# Mutating a nanobody against an actinomycete acyl carrier protein

The target was a type II acyl carrier protein from Actinomycetes.

Target sequence: MTQAPLDVRAQTARLVVEVVTEILPGVDPQLIGGKRHLKDLGADSVDRVEIIAALLDRTRVDAPMSDFSDLPDIDSLIDFLSGAPR

Starting nanobody, numbered sequentially along the chain: QVQLVESGGGLVQPGGSLRLSCAASGIESIIVYSGWYRQAPGKQRELVARSFIRLKASYADSVKGRFTISRDNDKSTVYLQMNSLKPEDTAVYYCNIIIYILEDDGLIHSWGQGTQVTVSS

The two are predicted to dock like this:
Amino acid sequence: MTQAPLDVRAQTARLVVEVVTEILPGVDPQLIGGKRHLKDLGADSVDRVEIIAALLDRTRVDAPMSDFSDLPDIDSLIDFLSGAPR
Amino acid sequence: QVQLVESGGGLVQPGGSLRLSCAASGIESIIVYSGWYRQAPGKQRELVARSFIRLKASYADSVKGRFTISRDNDKSTVYLQMNSLKPEDTAVYYCNIIIYILEDDGLIHSWGQGTQVTVSS
Repeated sequence: MTQAPLDVRAQTARLVVEVVTEILPGVDPQLIGGKRHLKDLGADSVDRVEIIAALLDRTRVDAPMSDFSDLPDIDSLIDFLSGAPR
Repeated sequence: QVQLVESGGGLVQPGGSLRLSCAASGIESIIVYSGWYRQAPGKQRELVARSFIRLKASYADSVKGRFTISRDNDKSTVYLQMNSLKPEDTAVYYCNIIIYILEDDGLIHSWGQGTQVTVSS
């Protein structure tokens, strides 16, 4: 029930930028966030799988990949990862 | 329809080895993600190993150096080689794969039914 501390969310947001940049190197890092979906940044389905898998690895979140298929935007992705049990 | 067939589990002595297999059948398929998870009685499921297309595979700390994830794309099969097995490795092991469907840029998420690994002292 307790929301994640702000520093955890900020760390998660930075990891999302890092991973997205590694997999989609042409994307402007300032665009990685907000109400954009990863597909809006040019990620195809394989790119999105690899981004999410890498994020699960780096955050040590133990959620199945299917939990991410309905997330509407990058803010939701950050919120999910920062609030999930480890 | 894609179906997963897990195999390779069983009873083994401490220090022994087992190789788990998770074969996808049905559609000709490209595996773009694979993971192995395990669940011991009374415990939560935990990640054991993940395999990626472009990034290095990763492992739980408890299995690093002993377990190796791999795949054979020609057979649409994912493997977990488990060496130096310990009683604490006893669990039901589940494979989880994501299969890419070229026709519609689609993904299929699939879980195996689980295979028991028992390491008896």

All structures and binding outcomes here are computed predictions of the interface, and none has been tested by experiment.

## Trial 1: Y33D

Predicted affinity for the target fell after Y33D. The mutation replaced an aromatic ring in the binder's CDR1 with a short, negatively charged side chain. Neither the starting design nor the variant could be placed reliably on the target, so there were no contacts to explain the drop. The starting design remained the parent.

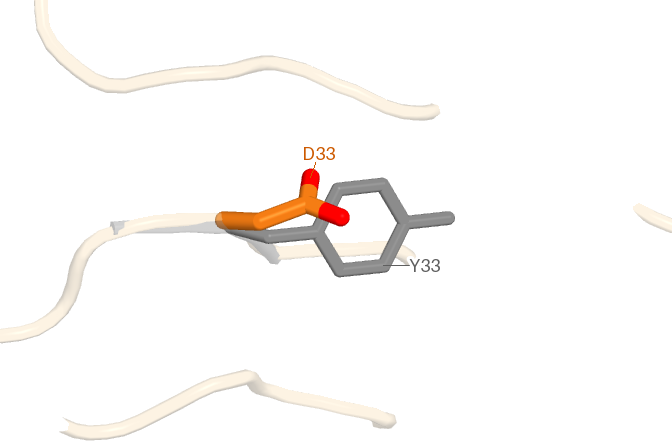
Y33D in superimposed models, with the old side chain gray and the new one orange; target residues, blue in these close-ups, are too distant to appear here. Each close-up shows one of several predicted models, with close polar atoms joined by dashes; the text follows the consensus of the predictions, so the two can differ.

## Trial 2: R54F

R54F was predicted to weaken binding. It exchanged a flexible, positively charged arginine in CDR2 for a hydrophobic ring. The target is rich in acidic residues, so losing a positive charge may have been costly, but without a dependable pose this was only a guess. Arg54 stayed.

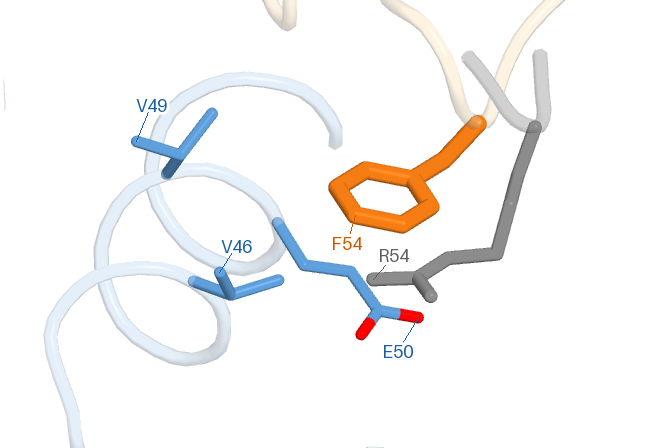
R54F in superimposed models, with the target's Val46, Val49 and Glu50.

## Trial 3: S58D

Taken on its own, S58D appeared binding-neutral in the prediction. It put a carboxylate in place of a small hydroxyl side chain in the binder's CDR2. The binding mode remained uncertain, and the mutation was not kept.

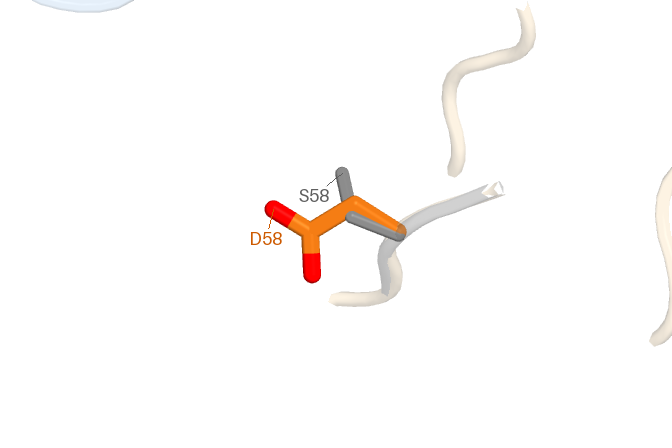
S58D in superimposed models, with no target residue near enough to draw.

## Trial 4: R54N and D105L

With R54N and D105L present, the binder's hold on the target was expected to loosen. The pair removed a positive charge from CDR2 and a negative one from CDR3, and still gave no trustworthy pose. Losing Arg54 had again accompanied a setback, although Leu105 could have shared the blame. Both mutations were dropped.

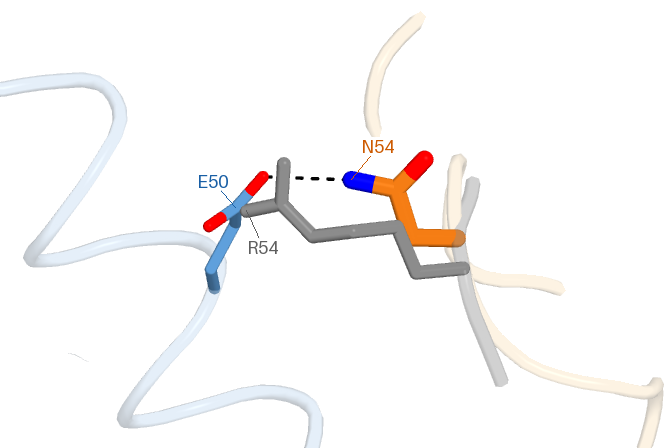
R54N in superimposed models, with the target's Glu50.

## Trial 5: Y33K and S34G

With Y33K and S34G in place, the binder outperformed the parent in predicted binding. A credible pose emerged, in which the binder's Lys33 formed a salt bridge with Asp57 on a target helix. Gly34, next to it in CDR1, made no lasting contact.

An acidic partner would explain why lysine suited position 33 and aspartate had not. Glycine may also have helped by giving the backbone more freedom, so the gain belonged to the pair. This variant became the parent.

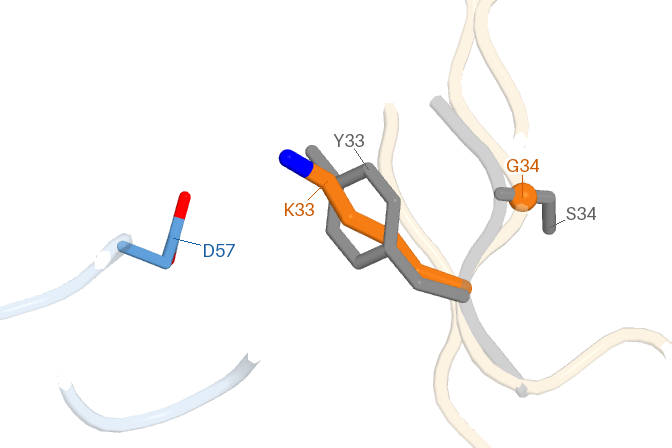
Y33K and S34G in superimposed models, with the target's Asp57.

## Trial 6: H109D

Modelled affinity improved after H109D. Neither histidine nor aspartate at this CDR3 position touched the target consistently, so the contacts did not account for the gain. An indirect effect on the loop's shape was possible. Asp109 was carried forward.

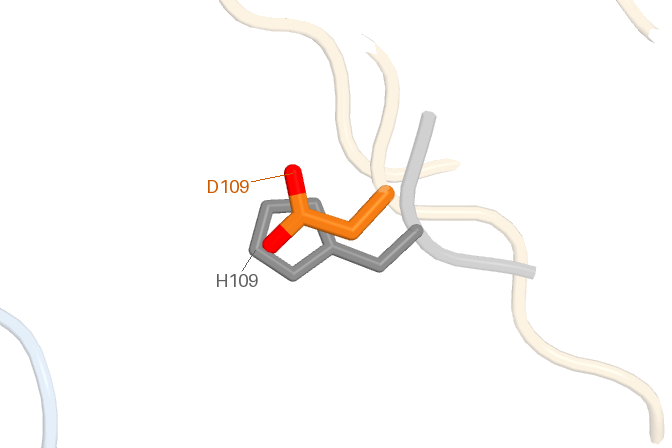
H109D, with no target residue close enough to be shown.

## Trial 7: I53L

I53L was predicted to weaken binding sharply. In the parent, Ile53 of CDR2 lay against the target's Glu50 and made a backbone hydrogen bond to it. Leu53 kept the hydrogen bond but lost the packing.

The two side chains have the same atoms, but isoleucine branches at the beta carbon, next to the backbone, and restricts the chain's conformation more. That shape may have helped hold CDR2 against the helix. The parent kept Ile53.

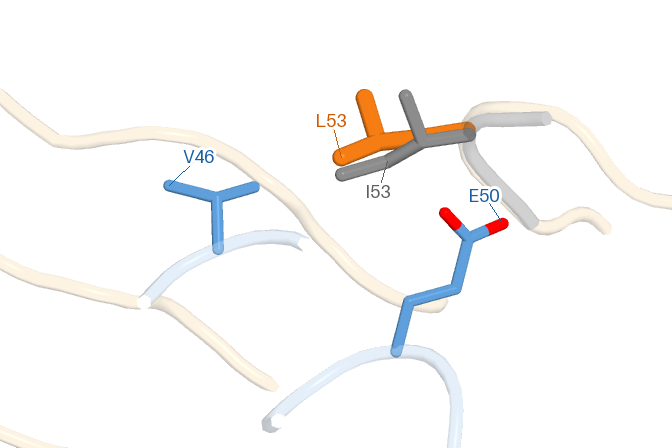
I53L beside the target's Val46 and Glu50.

## Trial 8: F52Y and R54G

Taken together, F52Y and R54G appeared to strongly disfavor binding in the model. Both CDR2 residues had been central to the parent's interface. Phe52 rested on the target's Glu50, Ala53, Ala54 and Asp57. Arg54 packed against Ile23, formed a salt bridge with Asp47 and made a backbone hydrogen bond to Glu50.

The variant no longer settled into a reliable pose. Glycine could supply neither arginine's charge nor its packing, and would have made the loop floppier. That was a plausible cause, but the trial could not separate it from the added hydroxyl at position 52. Neither mutation was retained.

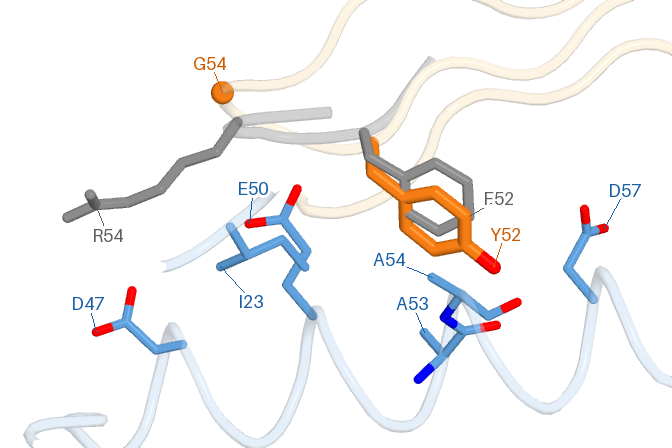
F52Y and R54G in superimposed models, with the target's Ile23, Asp47, Glu50, Ala53, Ala54 and Asp57.

## Trial 9: L107V

With L107V, the binder's grip was expected to tighten. Leu107 in CDR3 had packed against the target's Met65, whereas Val107 touched both Met65 and Val49. The shorter side chain presumably fitted this hydrophobic patch more snugly.

Other contacts shifted too. The binder's Arg54 gained packing against Glu50, while its Phe52 lost packing against Asp57 and its Tyr100 came away from Val49. A single mutation had thus adjusted both CDR2 and CDR3 contacts. Val107 joined the parent.

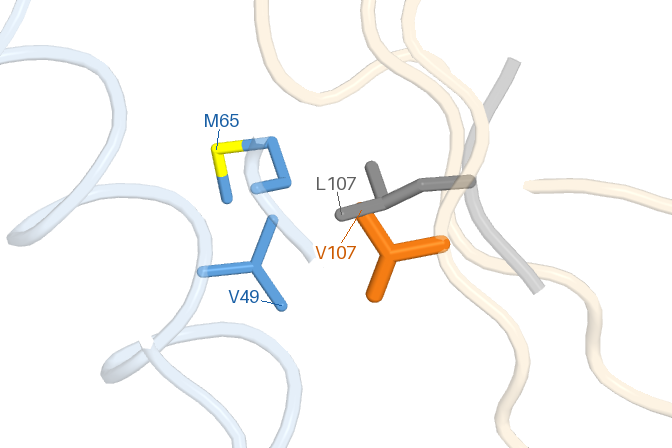
L107V with the target's Val49 and Met65.

## Trial 10: R54Y and I98V

Carrying R54Y and I98V, the binder underperformed the parent in the prediction. Tyr54 preserved the packing on the target's Ile23 and Glu50 and the backbone hydrogen bond to Glu50, but it could not form the salt bridge with Asp47. In CDR3, Ile98 had only grazed the target's Val49, Ala53 and Met65, and Val98 grazed Val49 alone.

The missing salt bridge seemed the likelier cause, in line with the other uncharged replacements at position 54, though Val98 could have contributed. The parent was unchanged.

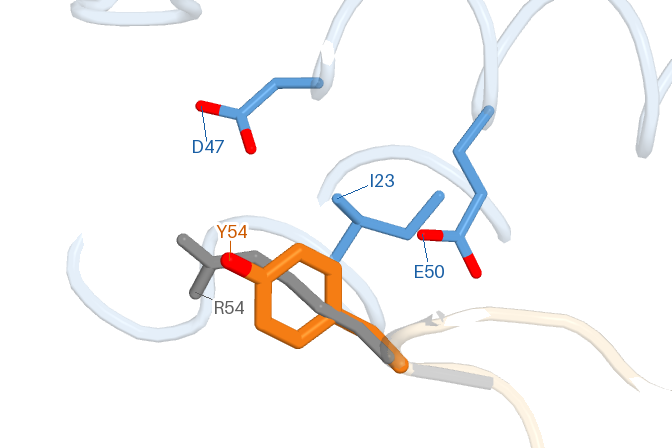
R54Y with the target's Ile23, Asp47 and Glu50.

## Trial 11: F52L and L55D

Computed affinity dropped steeply after F52L and L55D. In the parent, Phe52 covered the target's Glu50, Ala53 and Ala54. Leu55, also in CDR2, packed on Glu22 and Ile23 from another helix and made a backbone hydrogen bond to Glu50.

The variant could not be docked with confidence. Leucine lacks the broad face that a ring can lay over small alanines, and aspartate would have brought a negative charge to a site flanked by glutamates. Either might have been enough, and both were discarded.

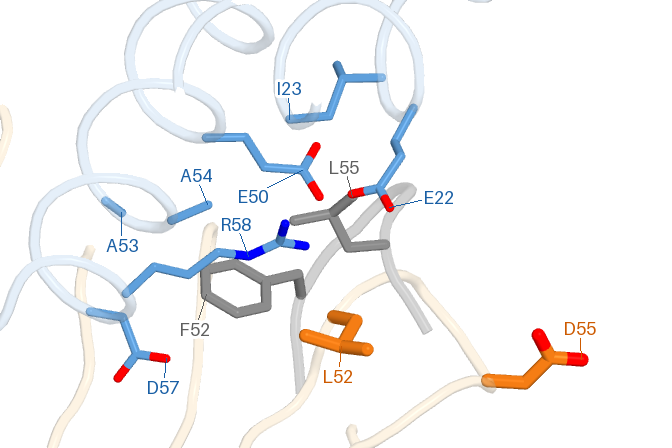
F52L and L55D in superimposed models, with the target's Glu22, Ile23, Glu50, Ala53, Ala54, Asp57 and Arg58.

## Trial 12: I53S and I98L

I53S with I98L was predicted to weaken binding greatly. Ser53 kept the backbone hydrogen bond to the target's Glu50 and added another hydrogen bond to it, but gave up isoleucine's packing. Leu98 only brushed the target's Ala53.

Elsewhere, the binder's Tyr100 regained Val49, but Lys33 lost its salt bridge with Asp57, Leu55 its backbone bond to Glu50, and Val107 its contact with Met65. Losses across the CDRs suggested that the binder sat differently, which a new local hydrogen bond did not make up for. The pair was set aside.

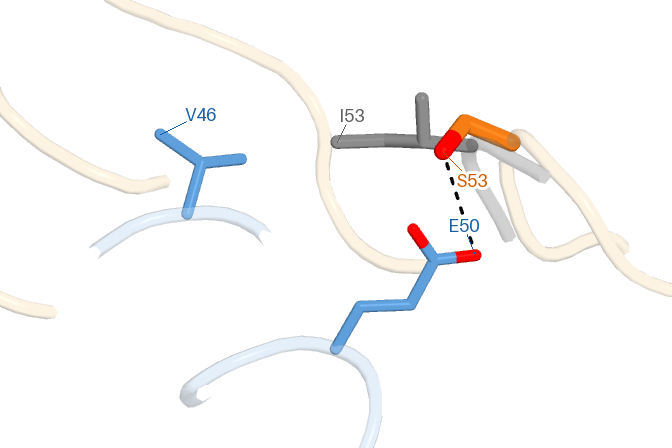
I53S near the target's Val46 and Glu50.

## Trial 13: R54K and I99L

As a pair, R54K and I99L appeared to favor binding in the model. Lys54 retained the salt bridge with the target's Asp47, the packing on Ile23 and the backbone hydrogen bond to Glu50, losing only the packing on Glu50. Position 99 in CDR3 had no persistent target contact before or after.

Unlike the earlier replacements at position 54, lysine conserved the positive charge. That could explain why it was tolerated, but the contacts did not reveal the source of the gain. Both mutations passed into the parent.

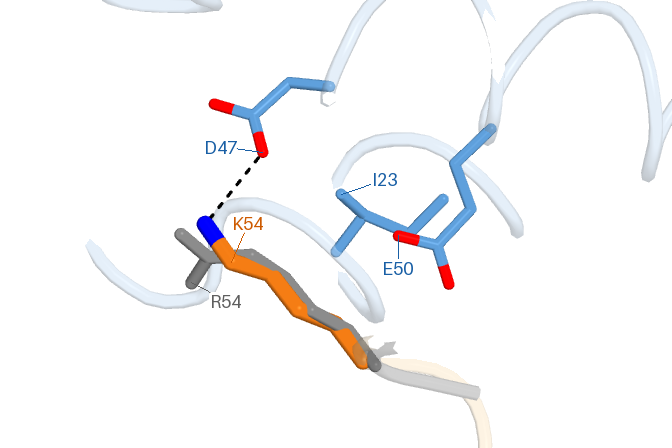
R54K with the target's Ile23, Asp47 and Glu50.

## Trial 14: I53K and L55R

With I53K and L55R present, the binder's hold was expected to loosen considerably. Both positions kept their backbone hydrogen bonds to the target's Glu50, and Lys53 added packing on Val46. Arg55 packed on Glu22 and Ala54 and formed a salt bridge with Glu22, but it left Ile23 and came close to the target's Arg58.

Repulsion between the arginines, the lost hydrophobic contact and the removal of Ile53 could each have hurt. Adding positive charge was evidently no general recipe for this acidic target. The parent stayed as it was.

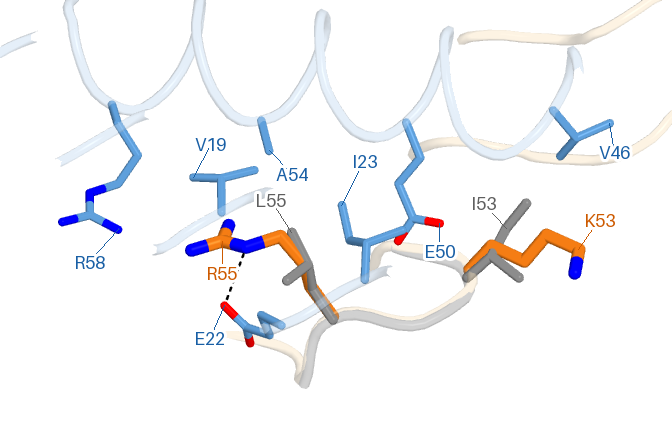
I53K and L55R with the target's Val19, Glu22, Ile23, Val46, Glu50, Ala54 and Arg58.

## Trial 15: F52I and V107F

With F52I and V107F in place, the binder fell far short of the parent in predicted binding. It had no dependable pose, so neither position's contacts could be followed. Isoleucine removed the ring that had lain on the target's Glu50, Ala53 and Ala54. Phenylalanine added bulk where valine had sufficed against Val49 and Met65. Poor fit at either site was plausible, and both mutations were dropped.

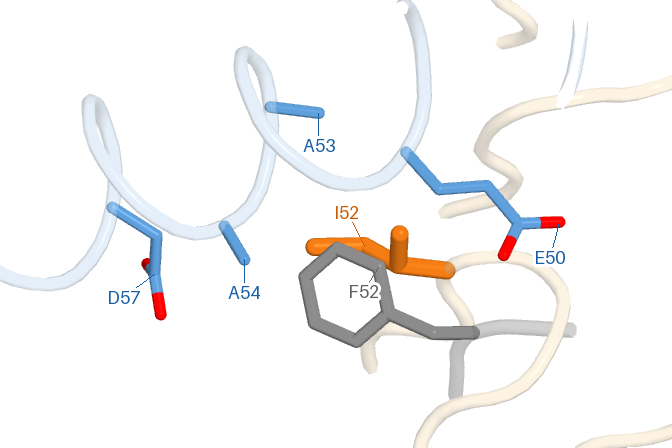
F52I in superimposed models, with the target's Glu50, Ala53, Ala54 and Asp57.

## Trial 16: I53L

Predicted affinity was reduced after I53L, now tested on the newer parent. The loss was less severe than in trial 7. This time isoleucine and leucine each made just the backbone hydrogen bond to the target's Glu50, so the contacts offered no explanation. The result fitted the idea that isoleucine mattered for loop shape more than for direct packing. Ile53 was retained.

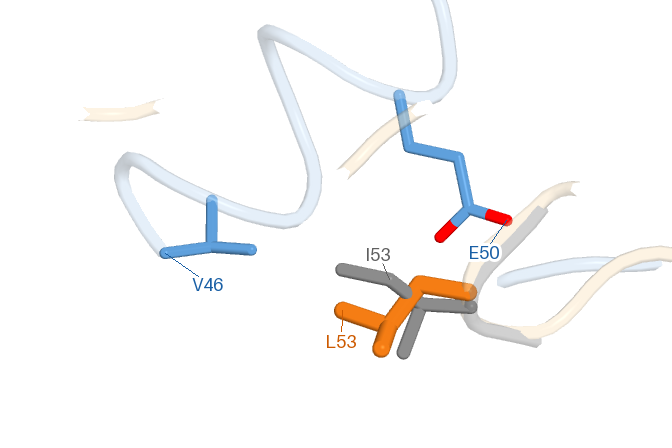
I53L alongside the target's Val46 and Glu50.

## Trial 17: F52Y and L55V

F52Y with L55V was predicted to improve binding. Tyr52 still packed on the target's Glu50 and Ala54, and although it lost Ala53, it gained a hydrogen bond to Asp57. Val55 kept leucine's packing on Glu22 and Ile23 and its backbone bond to Glu50, and now packed on Glu50 as well. Nearby, the binder's Lys56 gained a backbone hydrogen bond to Glu22, while its Arg50 lost a salt bridge with Asp57.

Tyrosine offered a ring with a polar tip, and the smaller valine may have let CDR2 sit closer. Their shares could not be separated, but the result pointed to R54G as the likelier problem in trial 8. Both were carried forward.

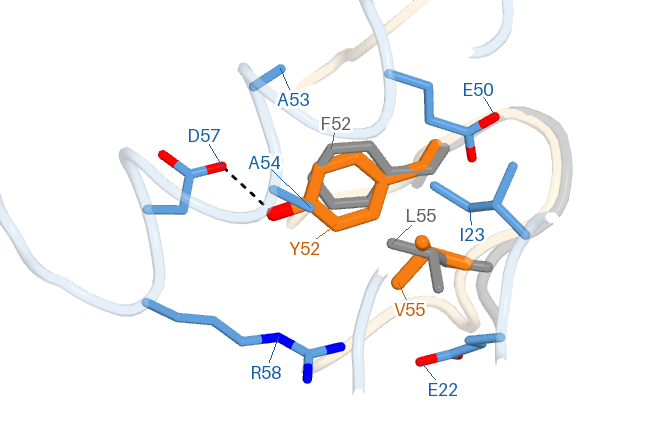
F52Y and L55V with the target's Glu22, Ile23, Glu50, Ala53, Ala54, Asp57 and Arg58.

## Trial 18: I30D and V55I

Together, I30D and V55I appeared roughly binding-neutral in the prediction. Position 30 in CDR1 only skimmed the target's Val46, whichever residue it held. Ile55 kept the packing on Ile23 and the backbone bond to Glu50, but no longer packed on Glu22 or Glu50, and the binder's Lys56 lost its backbone bond to Glu22. Those contacts may have been dispensable, or Asp30 may have offset their loss. The parent was kept.

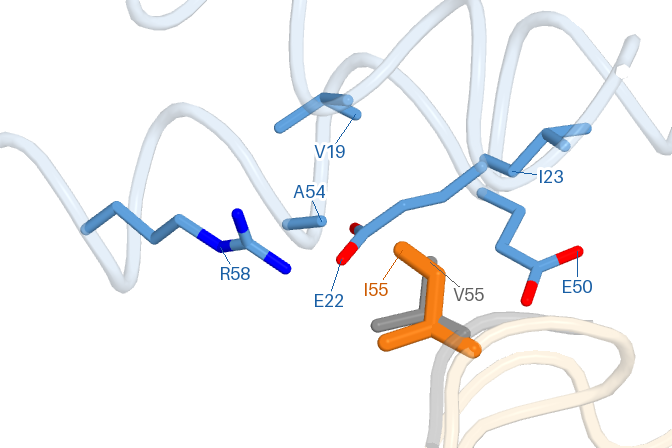
V55I with the target's Val19, Glu22, Ile23, Glu50, Ala54 and Arg58.

## The final design

The best design came from trial 17 and carried Y33K, S34G, F52Y, R54K, L55V, I99L, L107V and H109D. Its predicted binding was far better than that of the starting nanobody, and its interface was modelled with confidence.

Final sequence: QVQLVESGGGLVQPGGSLRLSCAASGIESIIVKGGWYRQAPGKQRELVARSYIKVKASYADSVKGRFTISRDNDKSTVYLQMNSLKPEDTAVYYCNIILYILEDDGVIDSWGQGTQVTVSS

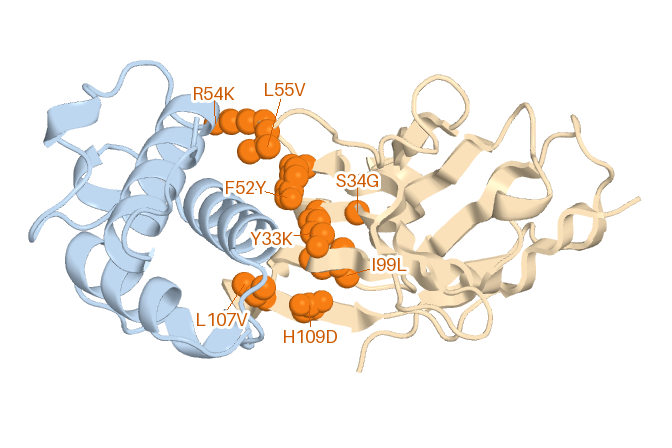
The whole final complex, with the target pale blue, the binder pale orange and the side chains that differ from the start as orange spheres.

## What this target wants from a binder

The predictions favored an interface centered on CDR2, with binder residues 53 to 55 making backbone hydrogen bonds to the target's Glu50. Position 52 did best with an aromatic ring over the helix, finally a tyrosine reaching Asp57. Position 53 preferred isoleucine to every replacement tried. Position 54 favored a long, positive side chain for Asp47, and position 55 a modest hydrophobic one against Ile23.

Around this core, the models favored Lys33 paired with the target's Asp57 and a compact Val107 against Val49 and Met65. The binder's Val32 added packing on Val49 and Glu50, Arg50 on Asp57, and Tyr100 on Ser45 and Val46, though these positions were never varied.

The predictions argued against aspartate at binder position 33, replacing Ile53 and removing the charge at 54. On the evidence of paired mutations alone, they also discouraged losing the ring at 52, placing either charge at 55 and enlarging 107. Positive charge was favored where it met an acidic partner without disturbing hydrophobic packing or approaching the target's Arg58.